The target is a BTB domain-containing protein from the catfish family Ictaluridae.

Target sequence: MNYYSYSSQLCDVIIEVEGTHFHAHRSVLCELSPYFRALFVRWNSPGQFIYTIPGVAQKIMKSIIQYGYSQRIRITRKNVQALLEAADYLLVEDIVHLCGQFLEK

Starting binder: MKILKIEKEGQKFLIEIKDDQIYARNENTGYQQMYFLPDEDDEDELDEDYAYYFKPRKNFTEEDFELSLEVIKEVIKLLQ

Here is the predicted structure of the unmutated complex.
């Protein structure tokens, strides 16, 4: 078993939204969102690696996950409402704050 | 799924490509980046009424972000 090549290459969770699969890392999602941290603790059964998140649009979840890695997020008049609602739902306080800043302009 | 190792400016990156996602980890600093390849719908979202927000990740710098982004751009060129 090539231990070191294995551990550096694995996404260890799949987030499913509207039938779309997003590959990710639990550590990144837990740092991003207390919702995900609680989700992984509650549903920590062996073999559980796909988590379906209801009530969040595919493009919105994509943006939130990408923010968890890049610390960048694009906020538009078209997406700000959905983004704010999703960030509040997922307890991503950074994005809630950024949406509020966008709306004050 | 493809796995690549790339060196840039003396730092080693591990690259994993799955579907429309490119994951990059700087093995020297531990900095992680995930990039989603754009589709046709994403291009229509770049009109004048938007803003990008950036917040430095704890214990990392803008230079860490910029270097990982440059590596990802090179990977995208290699995939073409």
């Amino acid at each position: 078993m090539n231990y070191y090549s294995y551990s550096s290459q694995l996404c260890d969770v799949i987030i499913e939204v509207e039938g779309t699969h997003f590959h990710a890392h639990r550590s990144v999602l837990c740092e991003l969102s207390p919702y995900f941290r609680a989700l992984f603790v509650r549903w920590n059964s062996p073999g559980q690696f796909i988590y379906t998140i209801p009530g969040v649009a595919q493009k919105i979840m994509k943006s939130i996950i990408q923010y968890g890695y890049s610390q960048r997020i694009r906020i538009t008049r078209k997406n700000v409402q959905a983004l704010l609602e999703a960030a509040d739902y997922l307890l991503v306080e950074d994005i809630v704050h950024l949406c509020g800043q966008f709306l004050e302009k | 799924m493809k796995i690549l190792k790339i060196e840039k400016e003396g730092q080693k990156f591990l690259i994993e490509i799955k579907d429309d996602q490119i994951y990059a980890r700087n093995e020297n600093t531990g900095y992680q980046q995930m990039y989603f390849l754009p589709d046709e719908d994403d291009e229509d979202e770049l009109d004048e009424d938007y803003a990008y927000y950036f917040k430095p990740r704890k214990n990392f710098t803008e230079e860490d972000f910029e270097l990982s982004l440059e590596v990802i751009k090179e990977v995208i060129k290699l995939l073409q």

All structures and outcomes here are computed predictions, and none has been tested experimentally.

Q: What does Q21R/R57N do? Binder Gln21 lies against target Phe22 and His23, hydrogen-bonding to the His23 backbone. Binder Arg57 contacts target Gln71 and the Gly68 backbone.

A: It is predicted to impair binding severely. The mutant has no reliable pose, so its contacts cannot be read. Losing both backbone hydrogen bonds could be responsible, but neither replacement can be singled out.

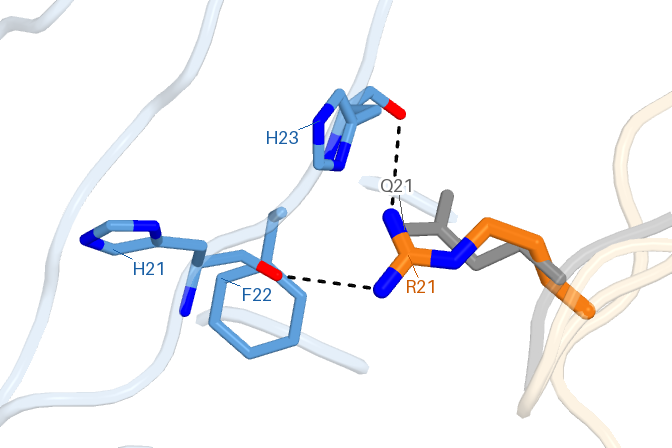
Q21R beside target His21, Phe22 and His23, with the old side chain gray, the new one orange and target residues blue. The close-ups each come from a single predicted structure, whose polar contacts are dashed; the description keeps to bonds found in a majority of the models.

Q: How does L14Q/Y31W fare? The binder's Leu14, in strand 2, rests on target Gln9, while its Tyr31 grazes target residues 69 to 71.

A: The modelled interaction gets weaker. Gln14 only brushes target Gln9 and Leu10, and Trp31 finds no steady partner. Trading leucine for a polar side chain may loosen this edge, though the tryptophan could also contribute.

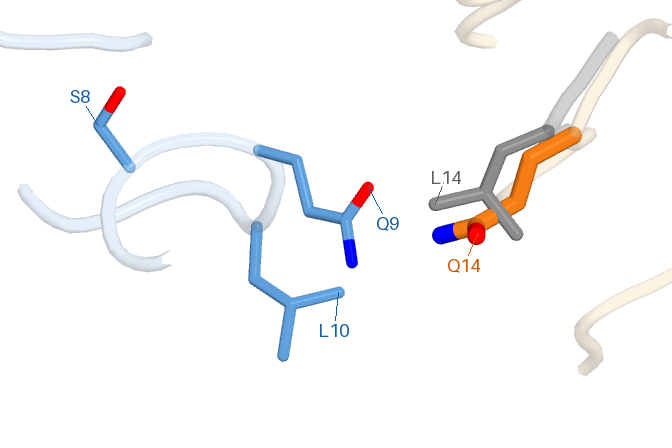
L14Q near target Ser8, Gln9 and Leu10.

Q: What about D41N, in the binder's first helix, where Asp41 makes glancing contact with target Lys59?

A: It is inferior by the score. Asn41 has no lasting contact, and salt bridges from binder Asp42 to target Lys62 and binder Asp49 to target Arg77 disappear, although binder Asp20 picks up Lys62. Negative charge may help near these basic residues.

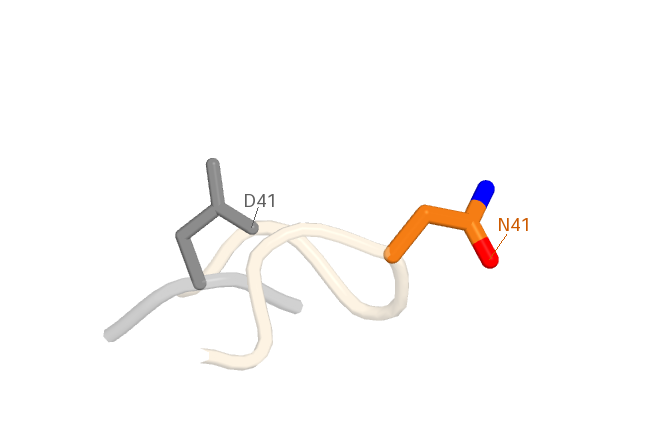
D41N, with the old binder overlaid on the new pose and no target residue close enough to draw.

Q: What follows from I3R/Y53H? Binder Ile3 touches target Gln9. Binder Tyr53, in strand 5, pairs its backbone with target Ile73 and sets its ring against Ile75, Leu98 and Phe102.

A: The pair is predicted to impair binding. The pose shifts, Arg3 skims target Ser8, and His53 loses the backbone pairing and most of the packing. Histidine is probably too small and polar for that hydrophobic patch, but it is not tested alone.

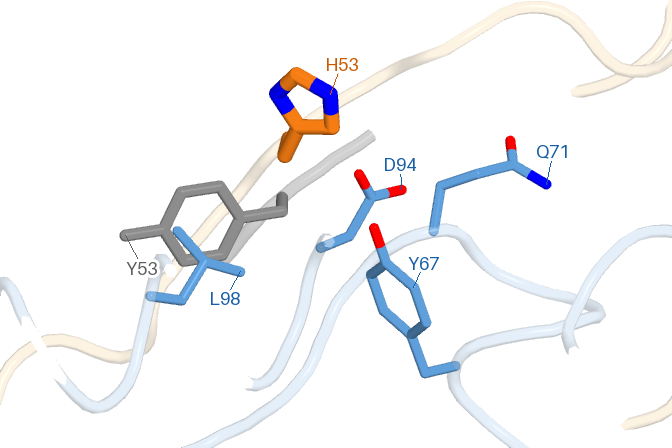
Y53H with target Tyr67, Gln71, Asp94 and Leu98, the old binder overlaid on the new pose.

Q: Does Y23F matter? Tyr23, in the binder's third strand, sits against target His25 and Tyr69.

A: The modelled interaction gets much stronger, and this mutant becomes the current lead. Phe23 keeps both partners and adds target Cys11, His23 and Ala24. Binder Ile3 and Glu16 now reach target Leu10, and Glu16 hydrogen-bonds to the Cys11 backbone. Burying a hydroxyl without a good partner is costly, so removing it probably lets the ring settle deeper.

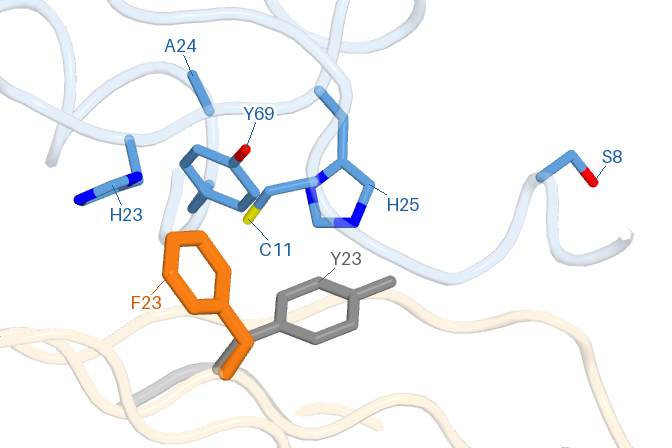
Y23F among target Ser8, Cys11, His23, Ala24, His25 and Tyr69.

Q: How do two loop replacements, D49P/R57K, compare? Binder Asp49 forms a salt bridge with target Arg77. Binder Arg57 contacts target Gln71 and the Gly68 and Tyr69 backbones.

A: The score is essentially unchanged, and the current lead stays. Pro49 gives up its salt bridge, while Lys57 keeps Gln71 and trades its backbone bonds for a bridge to target Glu31. Gains and losses may cancel.

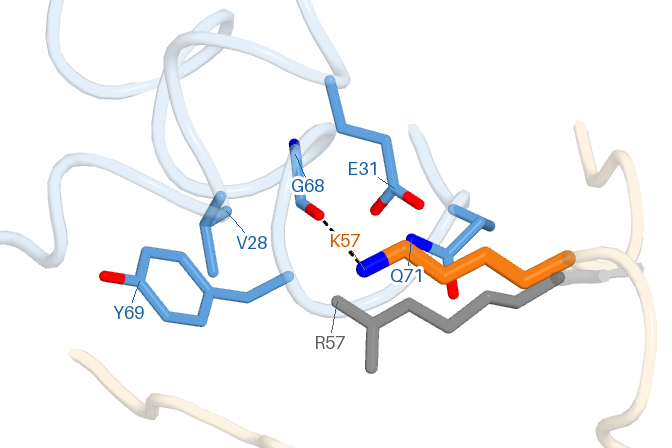
R57K with target Val28, Glu31, Gly68, Tyr69 and Gln71.

Q: And D49W/Y52V? Binder Asp49 again starts paired with target Arg77, and binder Tyr52 lies across target Arg72 and Arg74.

A: This mutant is inferior by the score. Trp49 only skims target Ile75, Thr76 and Phe102, and Val52 keeps Arg72 alone. Since the previous mutant tolerated losing the Arg77 bridge, tryptophan's bulk or the lost Arg74 contact seems the likelier cause.

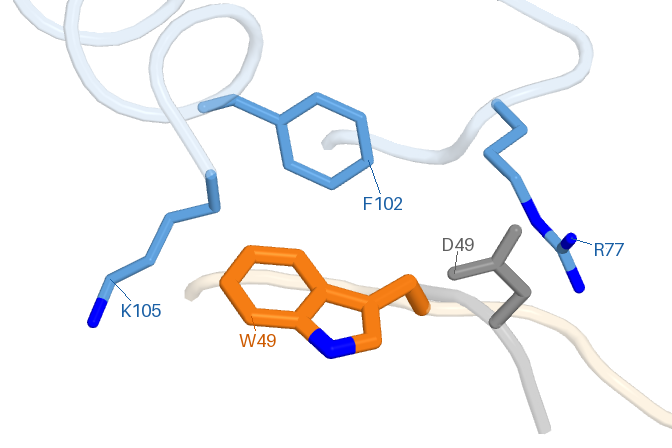
D49W near target Arg77, Phe102 and Lys105.

Q: What happens with K18V, where the binder's strand 2 lysine leans on target His23?

A: Predicted binding holds level, and the replacement is not kept. Val18 still touches His23, suggesting that this contact needs no positive charge.

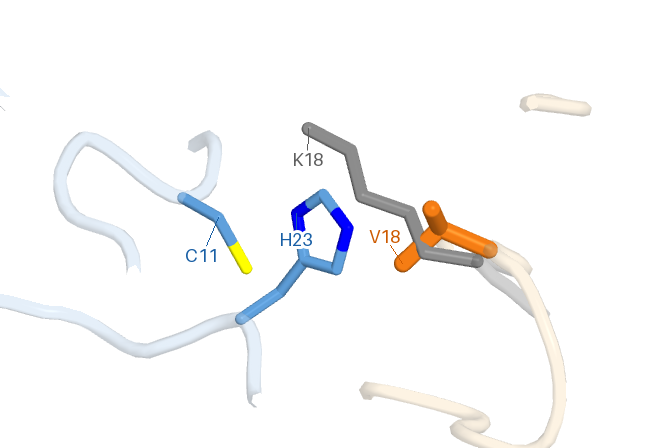
K18V beside target Cys11 and His23.

Q: What is the effect of Q32E? Gln32, in binder strand 4, hydrogen-bonds to target His25 and touches Tyr69.

A: The modelled interaction weakens. Glu32 keeps His25 but loses Tyr69, and binder Ile3, Leu14 and Glu16 lose contacts with target residues 9 to 11. A charge may suit this partly aromatic surface less well than a neutral amide.

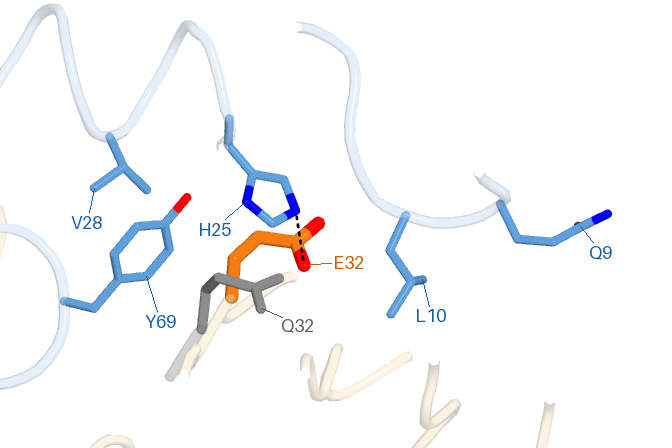
Q32E with target Gln9, Leu10, His25, Val28 and Tyr69.

Q: Where does R25Q land? Binder Arg25, in strand 3, rests against target Gln9.

A: It is predicted to impair binding. Gln25 merely grazes Gln9, while binder Ile3 loses target Leu10 and binder Glu16 loses target Cys11. That loosened edge may matter more than the charge itself.

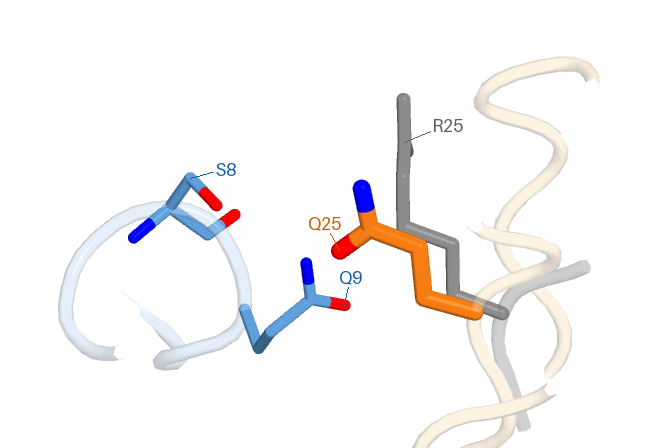
R25Q next to target Ser8 and Gln9.

Q: What does F54T change? Phe54, in binder strand 5, lies against target Arg72.

A: The score hardly moves, so the current lead stands. Thr54 hydrogen-bonds to target Tyr67 instead, and binder Arg57 gains a salt bridge to target Glu31. The ring appears dispensable.

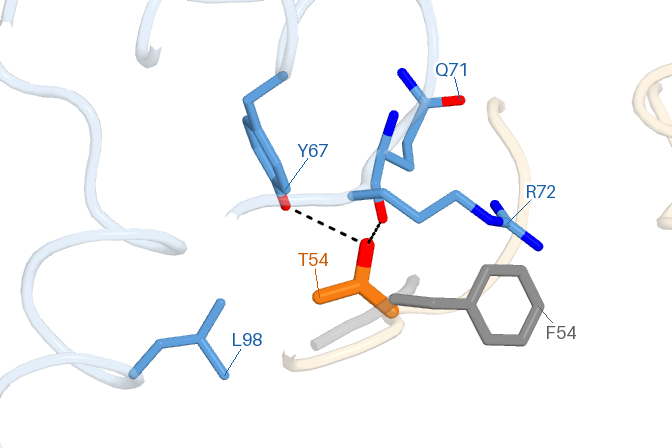
F54T with target Tyr67, Gln71, Arg72 and Leu98.

Q: How about R25T/Q33W? Binder Arg25 contacts target Gln9, and binder Gln33 contacts target Tyr69 and Ser70.

A: The mutant is inferior by the score. Thr25 adds a hydrogen bond to the Gln9 backbone and Trp33 keeps both partners, but binder Gln32 and Arg57 lose Tyr69, and binder Phe65 loses Ser70. The large indole may crowd its neighbours, although its effect is not isolated.

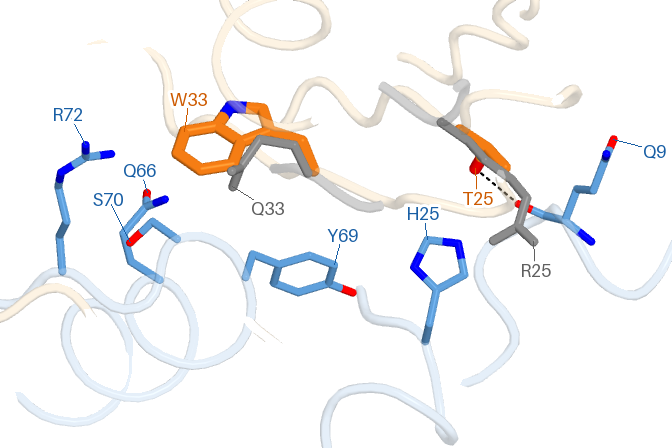
Q33W and R25T with target Gln9, His25, Gln66, Tyr69, Ser70 and Arg72.

Q: What comes of E16R/K18Q in strand 2? Binder Glu16 touches target Leu10 and hydrogen-bonds to the Cys11 backbone, while binder Lys18 meets target His23.

A: The modelled interaction gets far weaker. Gln18 gains a hydrogen bond to His23, but Arg16 loses Cys11, and binder Phe23 loses target Ala24. With valine tolerated at 18, suspicion falls on Arg16, which cannot accept a hydrogen bond as glutamate does.

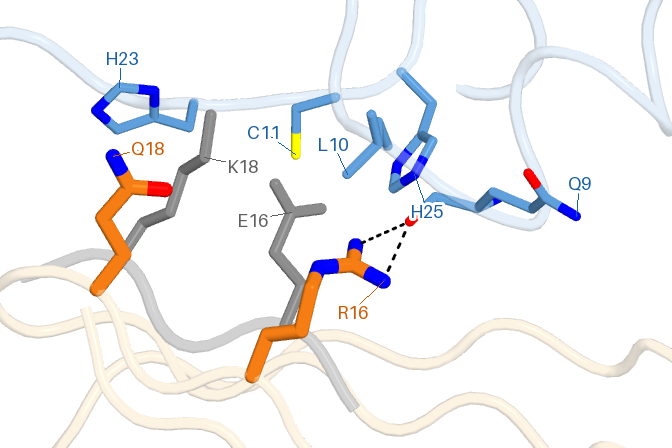
E16R and K18Q with target Gln9, Leu10, Cys11, His23 and His25.

Q: How does Y52D/F65Y perform? Binder Tyr52 spans target Arg72 and Arg74. Phe65, in the binder's second helix, touches target Ser70 and Arg72.

A: It is predicted to improve binding and becomes the current lead. Asp52 forms a salt bridge with Arg74, and Tyr65 keeps the old contacts. Binder Asp49 and Tyr53 gain hydrogen bonds to the backbones of target Arg77 and Phe102, respectively. Charge pairing, which valine could not offer, is a plausible reason, though Tyr65 may share the credit.

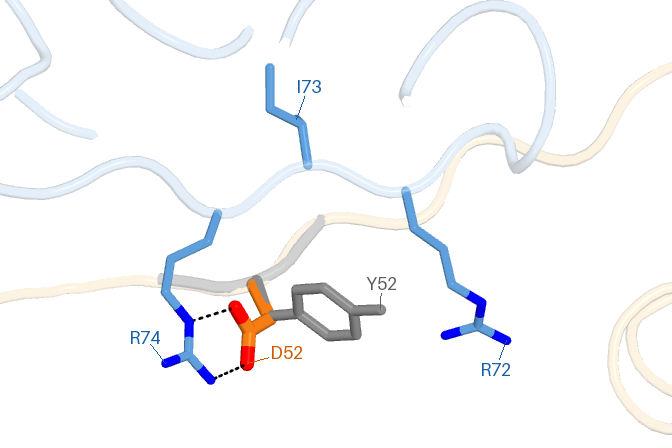
Y52D beside target Arg72, Ile73 and Arg74.

Q: What does F36W bring? Phe36, in binder strand 4, nestles against target Phe22, Lys62 and Gln66.

A: Predicted binding is about the same, and the replacement is dropped. Trp36 meets the same residues, so the site seems to accept a larger ring without rewarding it.

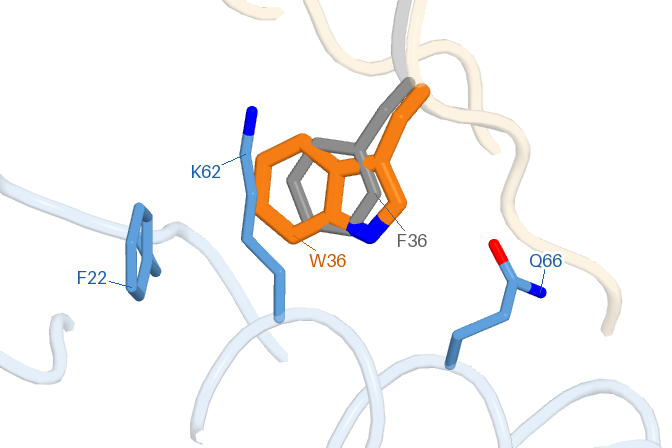
F36W with target Phe22, Lys62 and Gln66.

Q: What about D42E/K55N? Binder Asp42 now only brushes target Lys62. Binder Lys55, just past strand 5, pairs its backbone with target Gln71 and forms a salt bridge with Asp94.

A: This mutant is superior by the score and takes over as the current lead. Glu42 has no steady contact. Asn55 keeps the backbone pairing and exchanges the salt bridge for packing and a hydrogen bond with target Tyr67. The short amide may fit better here, but the two replacements are not separated.

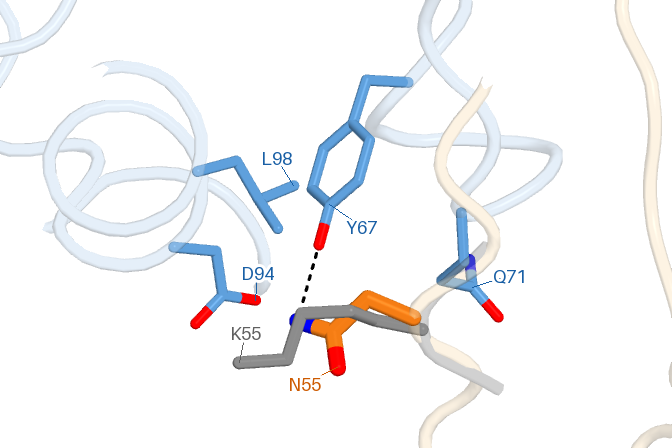
K55N with target Tyr67, Gln71, Asp94 and Leu98.

Q: How does R25E/N59G compare? Binder Arg25 now just grazes target Gln9, and Asn59, in a binder loop, has no stable target contact.

A: The modelled interaction gets weaker. Glu25 rests on Gln9 and Gly59 stays clear of the target, while binder Ile3 and Lys5 lose target Tyr6. Glycine might loosen the loop, but the contacts do not settle the cause.

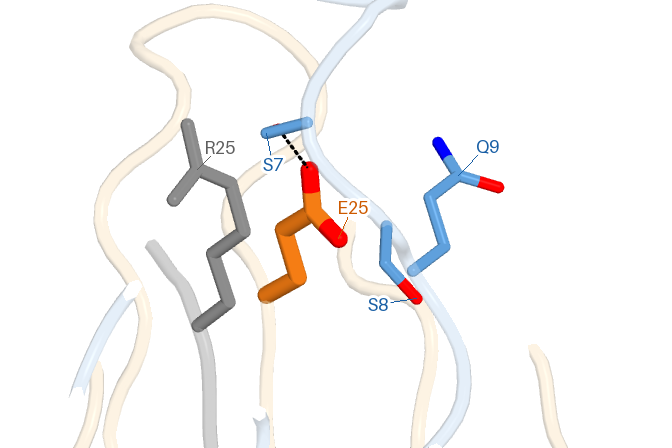
R25E near target Ser7, Ser8 and Gln9.

Q: And R25E/Q33M? Binder Arg25 lightly touches target Gln9, as binder Gln33 does target Tyr69 and Ser70.

A: The score is comparable, and the current lead remains. Glu25 skims Gln9 and Met33 skims Tyr69. Position 25 can apparently do without a positive charge here, which points to Gly59 in the previous mutant, unless Met33 is compensating.

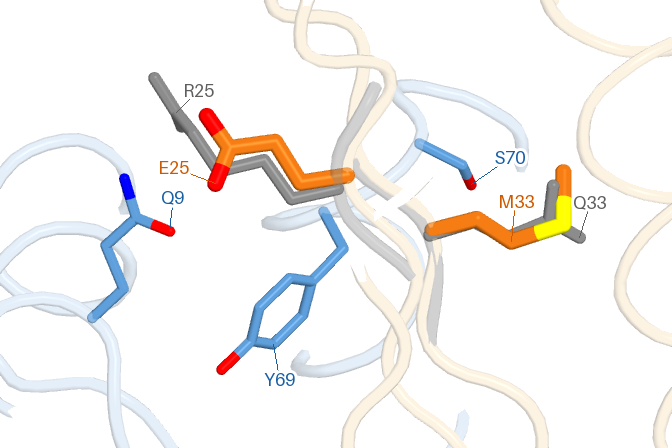
R25E and Q33M with target Gln9, Tyr69 and Ser70.

The best design carries Y23F/D42E/Y52D/K55N/F65Y. It is far superior to the start by the score, with a confidently predicted interface.

Final binder: MKILKIEKEGQKFLIEIKDDQIFARNENTGYQQMYFLPDEDEEDELDEDYADYFNPRKNFTEEDYELSLEVIKEVIKLLQ

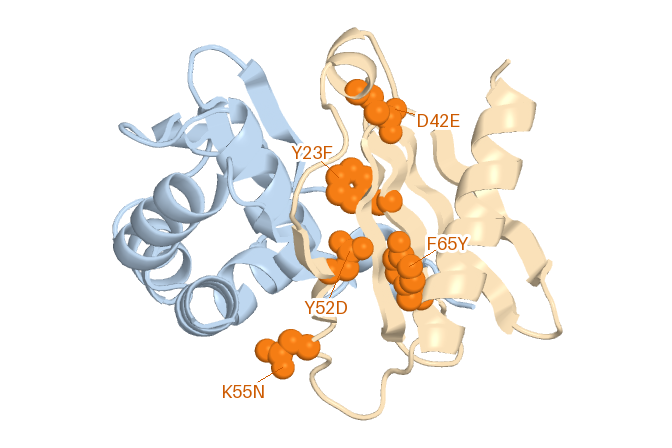
The final complex, with the target pale blue, the binder pale orange and side chains that differ from the start as orange spheres.

The predictions favor a binder that holds two regions. At the first, phenylalanine at binder position 23 fits among target Cys11, His23, Ala24, His25 and Tyr69. It is supported by Glu16 and Gln21, which bond to the target backbone, a neutral Gln32, and an aromatic ring at 36.

At the second, binder strand 5 and its flanks pair with the target backbone from Gln71 to Arg77, with Tyr53 covering target Ile75, Leu98 and Phe102. The favored design also puts aspartate at 52 opposite target Arg74 and asparagine at 55 beside target Tyr67, though each arrived with a second replacement.

Binder positions 18 and 54 look tolerant. The predictions argue against a hydroxyl on the ring at 23, an acid at 32, glutamine at 25 and neutralizing Asp41. On the less certain evidence of paired replacements, they also disfavor arginine at 16, histidine at 53, tryptophan at 33 or 49, and replacing Gln21 and Arg57 together.